Biochemist: The target is an acyltransferase from a Candidatus Rokubacteria bacterium, possibly one domain of it: MRLRRWLHRGLVEWLKALLLIVFRTRLFSLVQQVKTHADILNLKSSLGSCGQAVSIQWPVVVAEPETVHLGQEVSLAAFVHVWGGGGVYIGNRVMIGAHTAIASRTHDYGQDIMYYTVVRKPVTIEDDVWIGSNCVILPGIHIGEGAVVGAGSVVTRDIDAKTVVAGVPARVVARRRERAVQGSEATRGD

The starting nanobody, numbered sequentially along its chain, is: QVQLVESGGGLVQPGGSLRLSCAASGSSFSVSIMGWYRQAPGKQRELVAHITDDGATGYADSVKGRFTISRDNAKNTVYLQMNSLKPEDTAVYYCNERRWTKPDNGGGFGSSTRSWGQGTQVTVSS

The predicted pose of the binder on its target:
């Protein structure tokens, strides 16, 4: 009895060590990759609209995803957080940097009990916009085509097409040059 | 296939009013934003106002309180009521529609497309 318990205890510790090796190796990595792909596919299916070639670096969080609309070739970096509910409308070839928050829903600070309030205002982001990392886009904001939002910015006002904004609150720091028509066709930035 | 036809532009004195209309044609879609852009000579085209299919609106700061966008879904028409017009409002006004479509039950991908009207001239001059 004592020898069998001693052998059983040794076997259990050996099995624990083997399982830890497996979970810290290629099998566990494969399981996580499959789960990540499934999470991305499920998110895309839950969106109100999702165009082709949308790239998502997991994890991301999307609340009320049925009100979130993505065009084609949108890139969401890791830890992007989108609050739907007020509507979030993103065009084509938009890049959103890691840890950026986009809010279409908020509370009314003009009320005595803010907890019970909801304010819904759509966010619209036009084609070819580049939003840097760690930005905050407030409810009701429109970001014009080809605009750039510098990393760490808080966007409190609409952004005109082809402008570069930065800061807290974000302000215009540059304007992008119009692409000159050279040769036969204009090209898009990627 | 969306075709946008603007009307209602013209010449008006400062302080006057105009109402622009834009009729959309083509098949209905799941979600759209309609709006008005304007372009003055030598300037970039800028957003003036937009409206979602559930009626939420947005305005450029330069027109807030003076312009009102509205949408008649039964007529597939968007309107821009322009009051207290100023010489700096002089521009060609373009109707715009942006659509987002869901994949159909046949497994297609969604898409996002934008359509423009031909533009209507608004001139504010004494």
């Amino acid at each position: 009895m004592r020898l069998r318990r001693w052998l059983h205890r040794g076997l259990v510790e050996w099995l624990k060590a083997l399982l830890l090796i497996v979970f810290r190796t290629r099998l566990f990595s494969l399981v996580q990759q499959v789960k990540t792909h499934a999470d991305i596919l499920n998110l895309k299916s839950s969106l109100g609209s999702c165009g082709q070639a949308v790239s998502i670096q997991w994890p991301v969080v999307v609340a009320e995803p049925e009100t979130v609309h993505l065009g084609q070739e949108v890139s969401l970096a890791a830890f992007v957080h989108v609050w739907g509910g007020g509507g979030v409308y993103i065009g084509n070839r938009v890049m959103i940097g890691a840890h950026t928050a986009i809010a279409s829903r908020t509370h009314d600070y003009g009320q005595d009990i803010m907890y019970y309030t909801v304010v819904r205002k759509p966010v619209t982001i036009e084609d070819d916009v580049w939003i840097g990392s760690n930005c905050v886009i407030l409810p009701g904001i429109h970001i014009g085509e080809g605009a750039v939002v510098g990393a760490g910015s808080v966007v409190t006002r609409d952004i005109d097409a082809k402008t570069v904004v930065a800061g807290v609150p974000a302000r215009v720091v540059a304007r992008r040059r119009e692409r000159a028509v050279q040769g036969s066709e204009a090209t898009r930035g990627d | 296939q969306v075709q946008l036809v603007e009307s209602g532009g013209g010449l008006v004195q400062p302080g006057g009013s105009l109402r622009l209309s834009c009729a959309a044609s083509g098949s209905s879609f799941s979600v759209s934003i309609m709006g008005w852009y304007r372009q003055a000579p030598g300037k970039q085209r800028e957003l003036v106002a937009h409206i979602t299919d559930d009626g939420a609106t947005g305005y450029a700061d330069s027109v807030k309180g003076r312009f009102t966008i509205s949408r008649d879904n039964a007529k597939n028409t968007v309107y821009l009521q322009m009051n207290s017009l100023k010489p700096e409002d002089t521009a060609v006004y373009y109707c715009n529609e942006r659509r987002w479509t869901k994949p159909d039950n046949g497994g297609g991908f969604g898409s996002s497309t934008r359509s423009w009207g031909q533009g209507t001239q608004v001139t504010v001059s004494s």

Where does it sit?

Structural biologist: Across several strands and their neighboring loops. The binder's W100 lies against target S49, H69, L70, Y89 and I90, while its R98 and R114 face the acidic patch around target E126. Every structure here is computed, and every change in binding is a model's estimate, not a measurement.

Biochemist: The first trial combines I33F, R98G, S111G and R114Y. Does it sacrifice predicted binding strength?

Structural biologist: Yes, heavily, and the model finds no reliable placement. The substitutions remove both CDR3 arginines that pair with target E126. That is a plausible cause, but four changes share the blame.

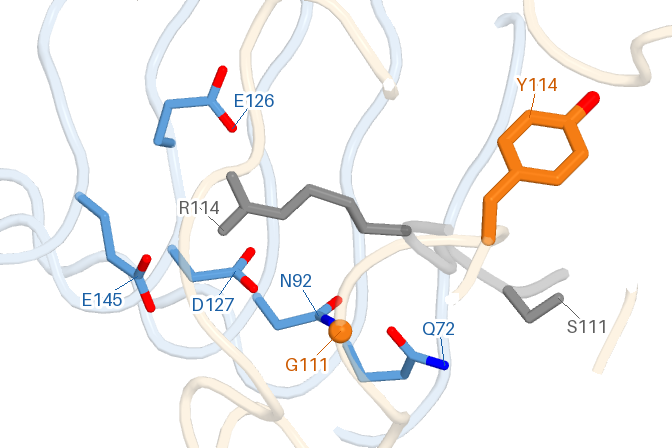
R114Y and S111G, laid onto the earlier pose near target Q72, E126 and D127, with old side chains gray, new ones orange and target residues blue. Each close-up shows one of several predicted models, with close polar atoms joined by dashes; the description keeps to bonds found in a majority of the models.

Biochemist: How would you classify S111R with R114K: enhancing, neutral or detrimental?

Structural biologist: Enhancing, in the prediction, so this becomes the parent sequence. Binder R114 pairs with target E126, whereas lysine also reaches D127 and E145, perhaps fitting better among the carboxylates. Position 111 only grazes target Q72 either way.

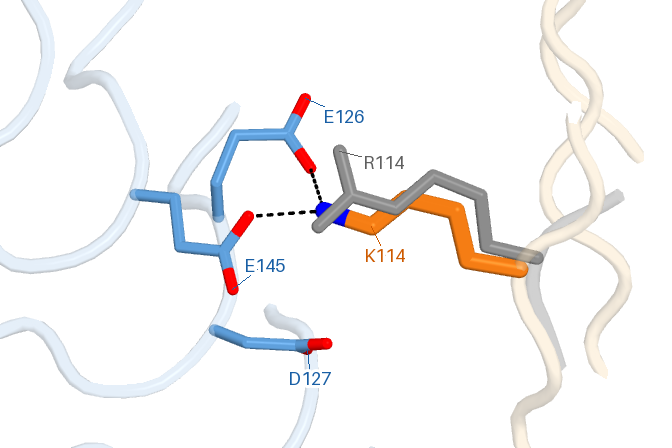
R114K beside target E126, D127 and E145.

Biochemist: Next come V31L, A56Q, R98W and G110T. Stronger or weaker?

Structural biologist: Predicted weaker. Binder W98 spreads over target Y89 to G91 and T124 to E126, but arginine's salt bridges are gone, and K114 keeps only E126. Binder L31 also loses valine's contact with target H69 and Y89. The added packing apparently cannot cover these losses.

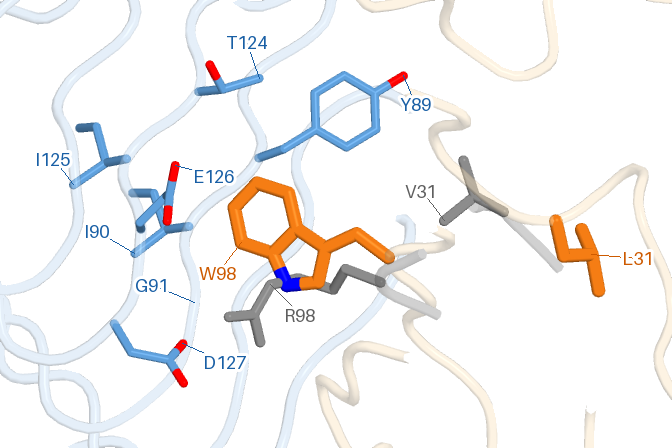
R98W and V31L, with target Y89, T124, E126 and D127.

Biochemist: Your verdict on R111V with K114G: help, hindrance or neither?

Structural biologist: A large predicted hindrance, with no dependable pose. Binder R111 hardly meets the target, so I suspect the loss of the lysine and its salt bridges.

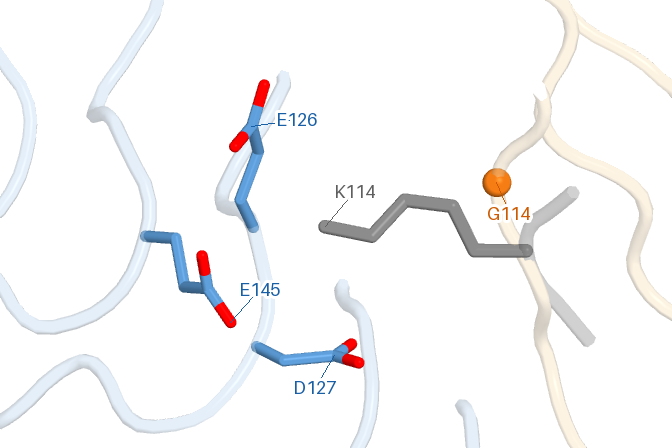
K114G near target E126, D127 and E145.

Biochemist: Do R111T and K114E cost any strength?

Structural biologist: Yes, a great deal in the model. Binder E114 puts a negative charge beside target D127, and binder R98 loses its bridge to target E126. Position 111 still just brushes target Q72, so repulsion is the likelier explanation.

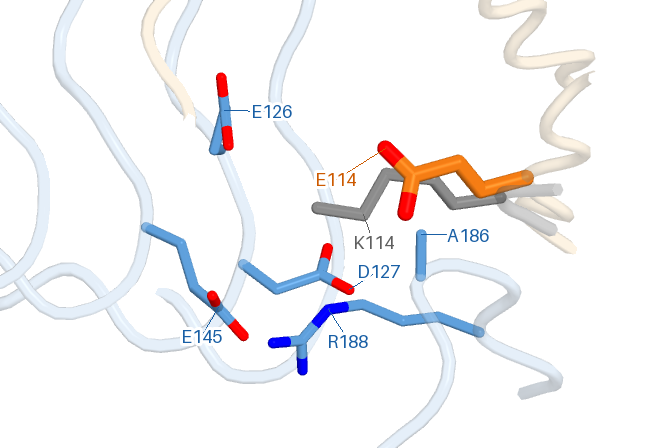
K114E with target E126, D127 and E145.

Biochemist: How do you class I33L, R98T, G110F and R111Y together?

Structural biologist: Strongly detrimental, by prediction, and no trustworthy complex forms. Threonine cannot replace binder R98's salt bridges, and phenylalanine adds bulk where binder G110 bonds to target C50's backbone. Either could matter.

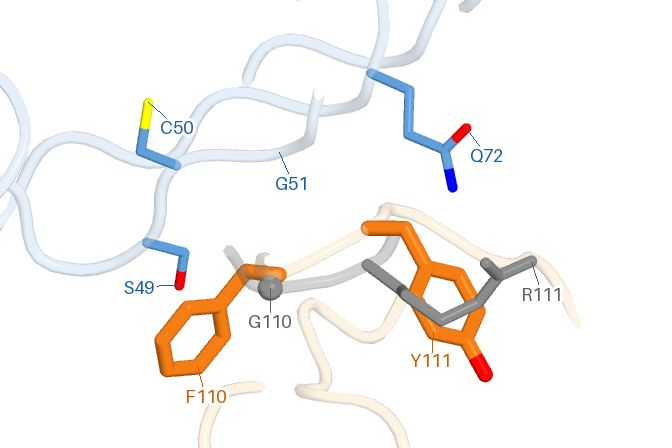
G110F and R111Y near target S49, C50, G51 and Q72.

Biochemist: Which word fits A56L with G58Q, stronger or weaker?

Structural biologist: Stronger, as modelled, giving a new parent sequence. In CDR2, G58 has no lasting contact, but glutamine hydrogen-bonds to target T124 and the backbone of P122, G140 and I141, and rests against H142. Its amide can both donate and accept, which suits exposed backbone. Binder L56 adds target G86 to alanine's contact with P122. Together these seem to outweigh binder H50 leaving target H142 and binder K114 leaving target D127.

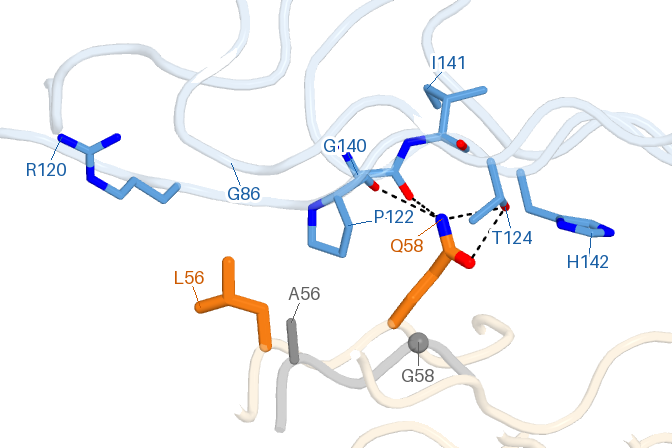
G58Q and A56L with target G86, P122, T124, G140, I141 and H142.

Biochemist: Do I33L, Q58N, G107L and K114R help or hinder?

Structural biologist: They are predicted to hinder. Binder N58, a carbon shorter than glutamine, holds only target G140, probably for lack of reach. Binder R114 keeps the bridge to target E126, L33 loosens against target Y89, and L107 finds no steady partner.

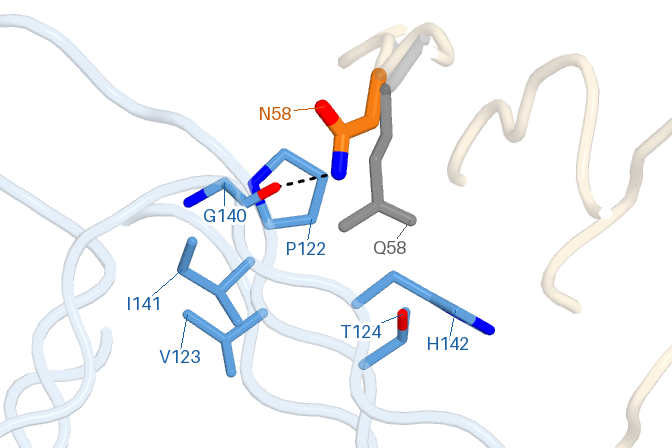
Q58N near target P122, T124, G140 and H142.

Biochemist: Is strength sacrificed by I33L, P103G, G107L and F109G?

Structural biologist: No, predicted strength improves, and all four join the parent sequence. The contacts explain little: binder L33 and G109 touch the target less than their predecessors, L107 skims target L41 and K44, and G103 stays clear. Binder L56 does gain target R120. Since I33L and G107L also appear in the previous trial, that loss points toward Q58N or K114R.

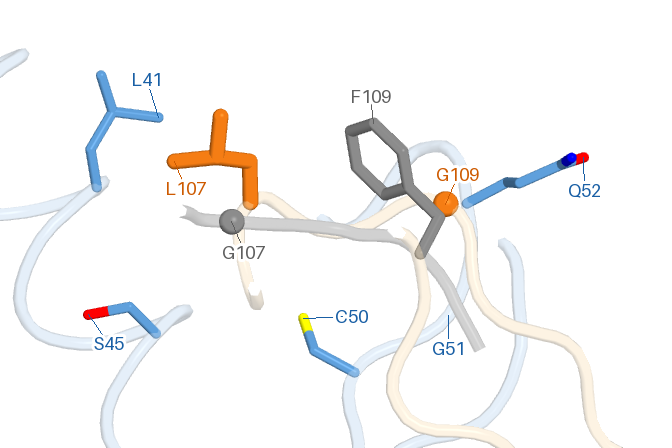
F109G and G107L with target L41, S45, C50, G51 and Q52.

Biochemist: Is Q58N with S112A enhancing, neutral or detrimental?

Structural biologist: Detrimental, the model says. Binder A112 keeps serine's backbone bonds to target Q72 and N92, but N58 again retreats to target G140. Binder R98 and K114 also lose their bridges to target E126.

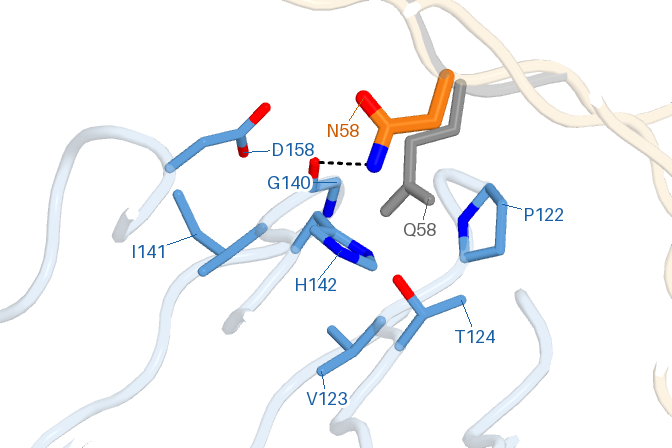
Q58N with target P122, T124, G140 and I141.

Biochemist: And G106Y with L107I, stronger or weaker?

Structural biologist: Neither; the predictions are about equal, so the parent sequence stays. Binder Y106 trades glycine's backbone bond with target S45 for packing there, and I107 drops leucine's faint contacts. This stretch of CDR3 seems tolerant.

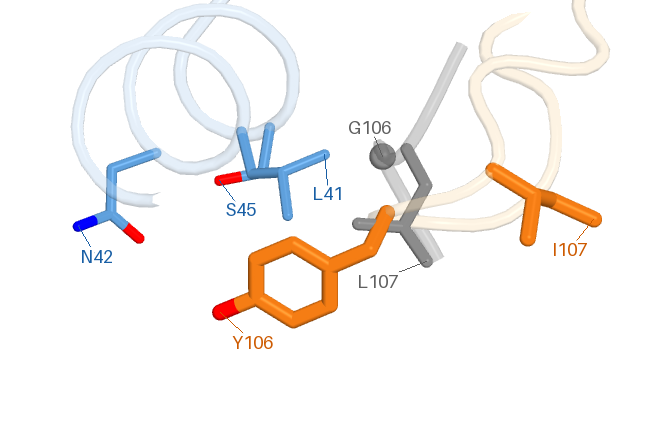
G106Y and L107I near target L41, N42 and S45, with the old binder laid onto the new pose.

Biochemist: What is your verdict on L33F with T101A?

Structural biologist: A major hindrance, as computed. Binder F33 presses on target Y89 and T124, which leucine only grazes, while position 101 keeps its light contacts. Elsewhere, binder L56 loses target R120 and binder G110 loses its bond to target C50. The ring may wedge the surfaces apart, though it is not tested alone.

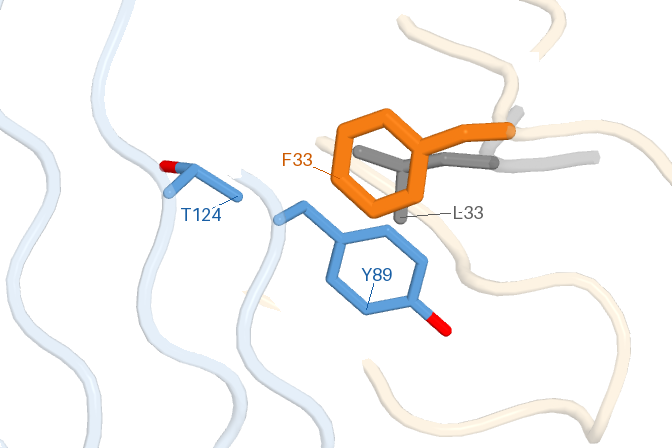
L33F beside target Y89 and T124.

Biochemist: Do Q58N, G106I, G108T and S112E give up strength?

Structural biologist: Yes, predicted strength falls. Binder T108 and E112 add hydrogen bonds to target Q52 and N92 respectively, but E112 brings a negative charge near target D127, and binder R98 and K114 lose salt bridges. Binder N58 also keeps only part of glutamine's network.

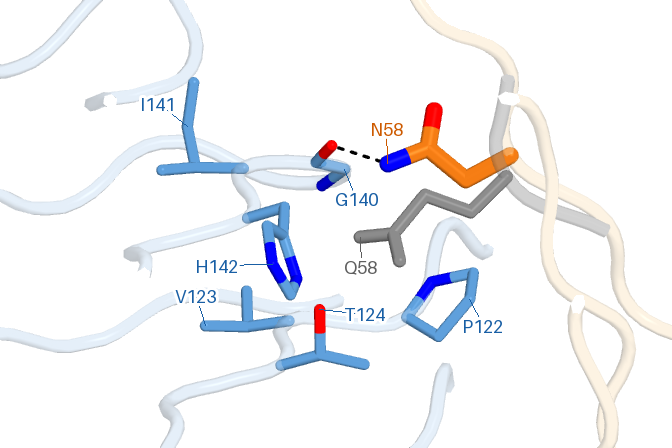
Q58N beside target P122, T124, G140 and H142.

Biochemist: Classify S28D, Q58G, G106P and K114S for me.

Structural biologist: Detrimental to predicted affinity. Binder G58 and S114 let go of the target, giving up the CDR2 hydrogen bonds and the lysine's salt bridges, which probably explains it. Binder P106 shifts from target S45 to L41, and position 28 remains out of contact.

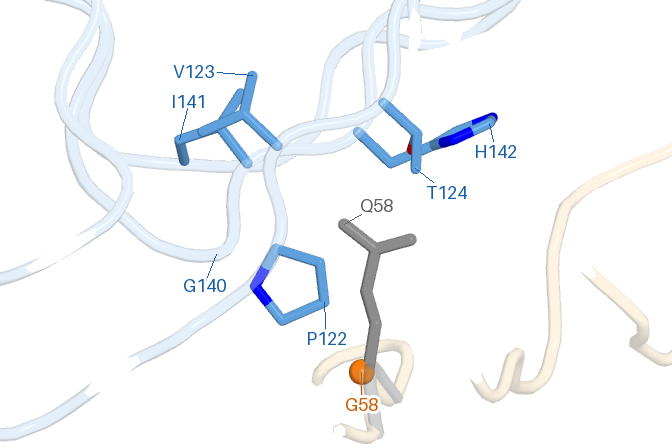
Q58G near target P122, T124, G140 and H142.

Biochemist: Stronger or weaker for G106N with G109Y?

Structural biologist: About equal in the model, so neither is kept. Binder N106 only brushes target K44 and S45, and Y109 has no stable contact. Binder G110 loses its bond to target C50, but binder T101 gains one to target S49 and binder K114 regains target D127, perhaps compensating.

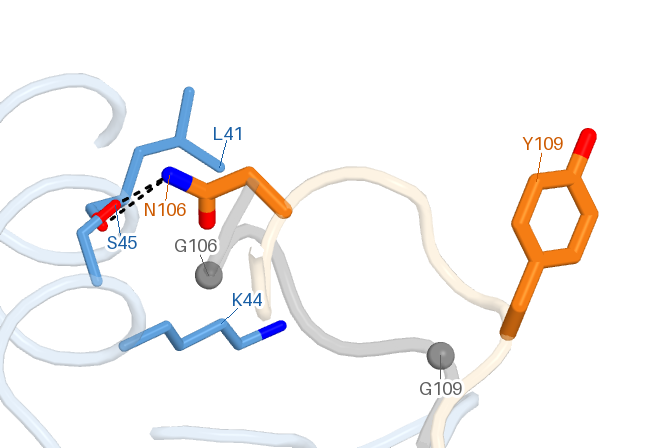
G106N and G109Y near target L41, K44 and S45, with the old binder laid onto the new pose.

Biochemist: Is Q58N with G106I a help, a hindrance or neither?

Structural biologist: A predicted hindrance. Binder N58 bonds to the backbone of target P122 and G140 but misses T124, I141 and H142, and binder I106 loses the bond to target S45. Position 106 accepts tyrosine and asparagine in other trials, so I lean toward blaming Q58N.

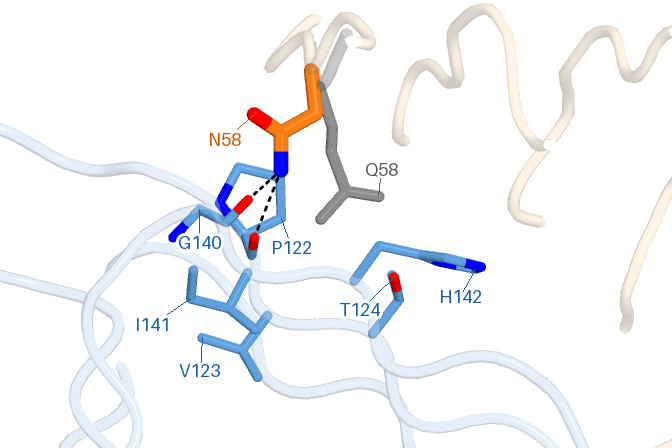
Q58N with target P122, T124, G140, I141 and H142.

Biochemist: Do L56E and G109W sacrifice strength?

Structural biologist: No, predicted strength is preserved, and the parent sequence stands. Binder E56 keeps target P122 while losing G86 and R120, and binder W109 just grazes target Q52. Leucine's extra packing looks dispensable, which suggests G58Q supplies most of the earlier CDR2 gain.

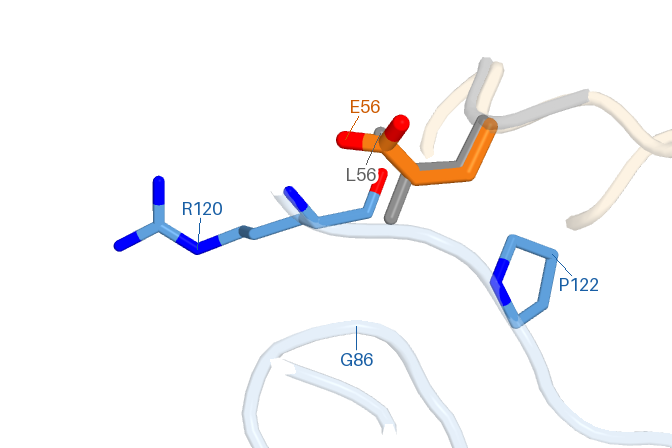
L56E near target G86, R120 and P122.

Biochemist: How would you classify Q58L with G110W?

Structural biologist: Severely detrimental, by prediction. Binder L58 still touches target P122, G140 and H142, but its side chain cannot hydrogen-bond. Binder W110 exchanges glycine's backbone bonds with target C50 and Q52 for packing on S49 and C50, and binder W100 loses target L70 and its bond to I90. Both substitutions could contribute.

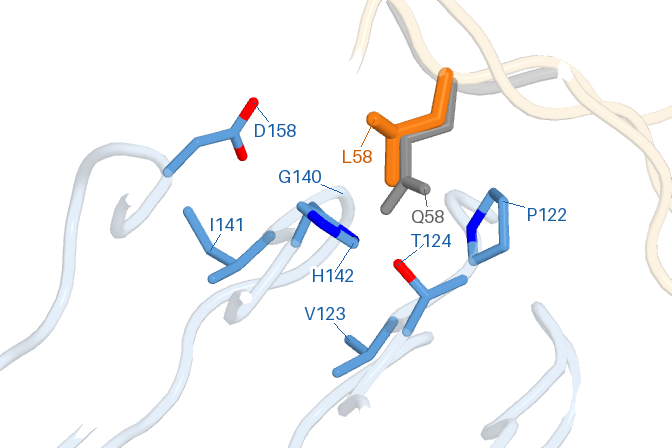
Q58L with target P122, T124, G140 and H142.

Biochemist: Which design comes out best?

Structural biologist: The one carrying I33L, A56L, G58Q, P103G, G107L, F109G, S111R and R114K. It has a confidently modelled interface and is predicted to bind far better than the start: QVQLVESGGGLVQPGGSLRLSCAASGSSFSVSLMGWYRQAPGKQRELVAHITDDGLTQYADSVKGRFTISRDNAKNTVYLQMNSLKPEDTAVYYCNERRWTKGDNGLGGGRSTKSWGQGTQVTVSS

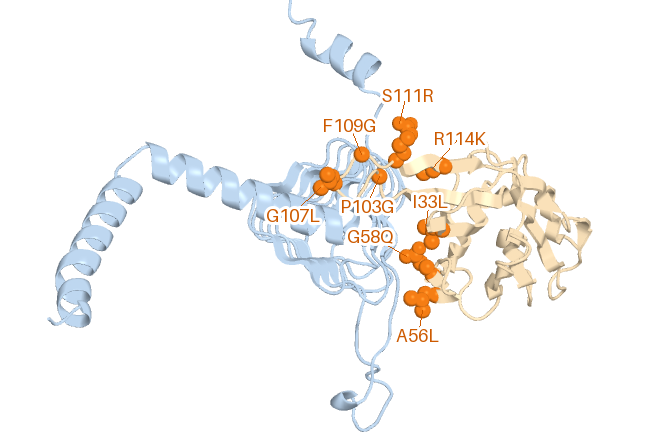
The final complex, with the target pale blue, the binder pale orange and side chains that differ from the start as orange spheres.

Biochemist: So what does this target want from a binder?

Structural biologist: The predictions favor positive side chains at binder 98 and 114, arginine and lysine respectively, facing target E126, D127 and E145. They favor glutamine at binder 58, long and polar enough to span target P122, T124, G140 and I141. Binder W100, never varied, fills the surface around target H69 and Y89, and glycine at binder 110 lies close to the backbone of target C50. Binder 56, 106 and 109 appear forgiving.

They disfavor acidic residues near target D127, uncharged ones at binder 98 or 114, a shorter or nonpolar side chain at 58, and aromatic bulk at 33 or 110. Every trial changes several residues, so each of these preferences is an inference.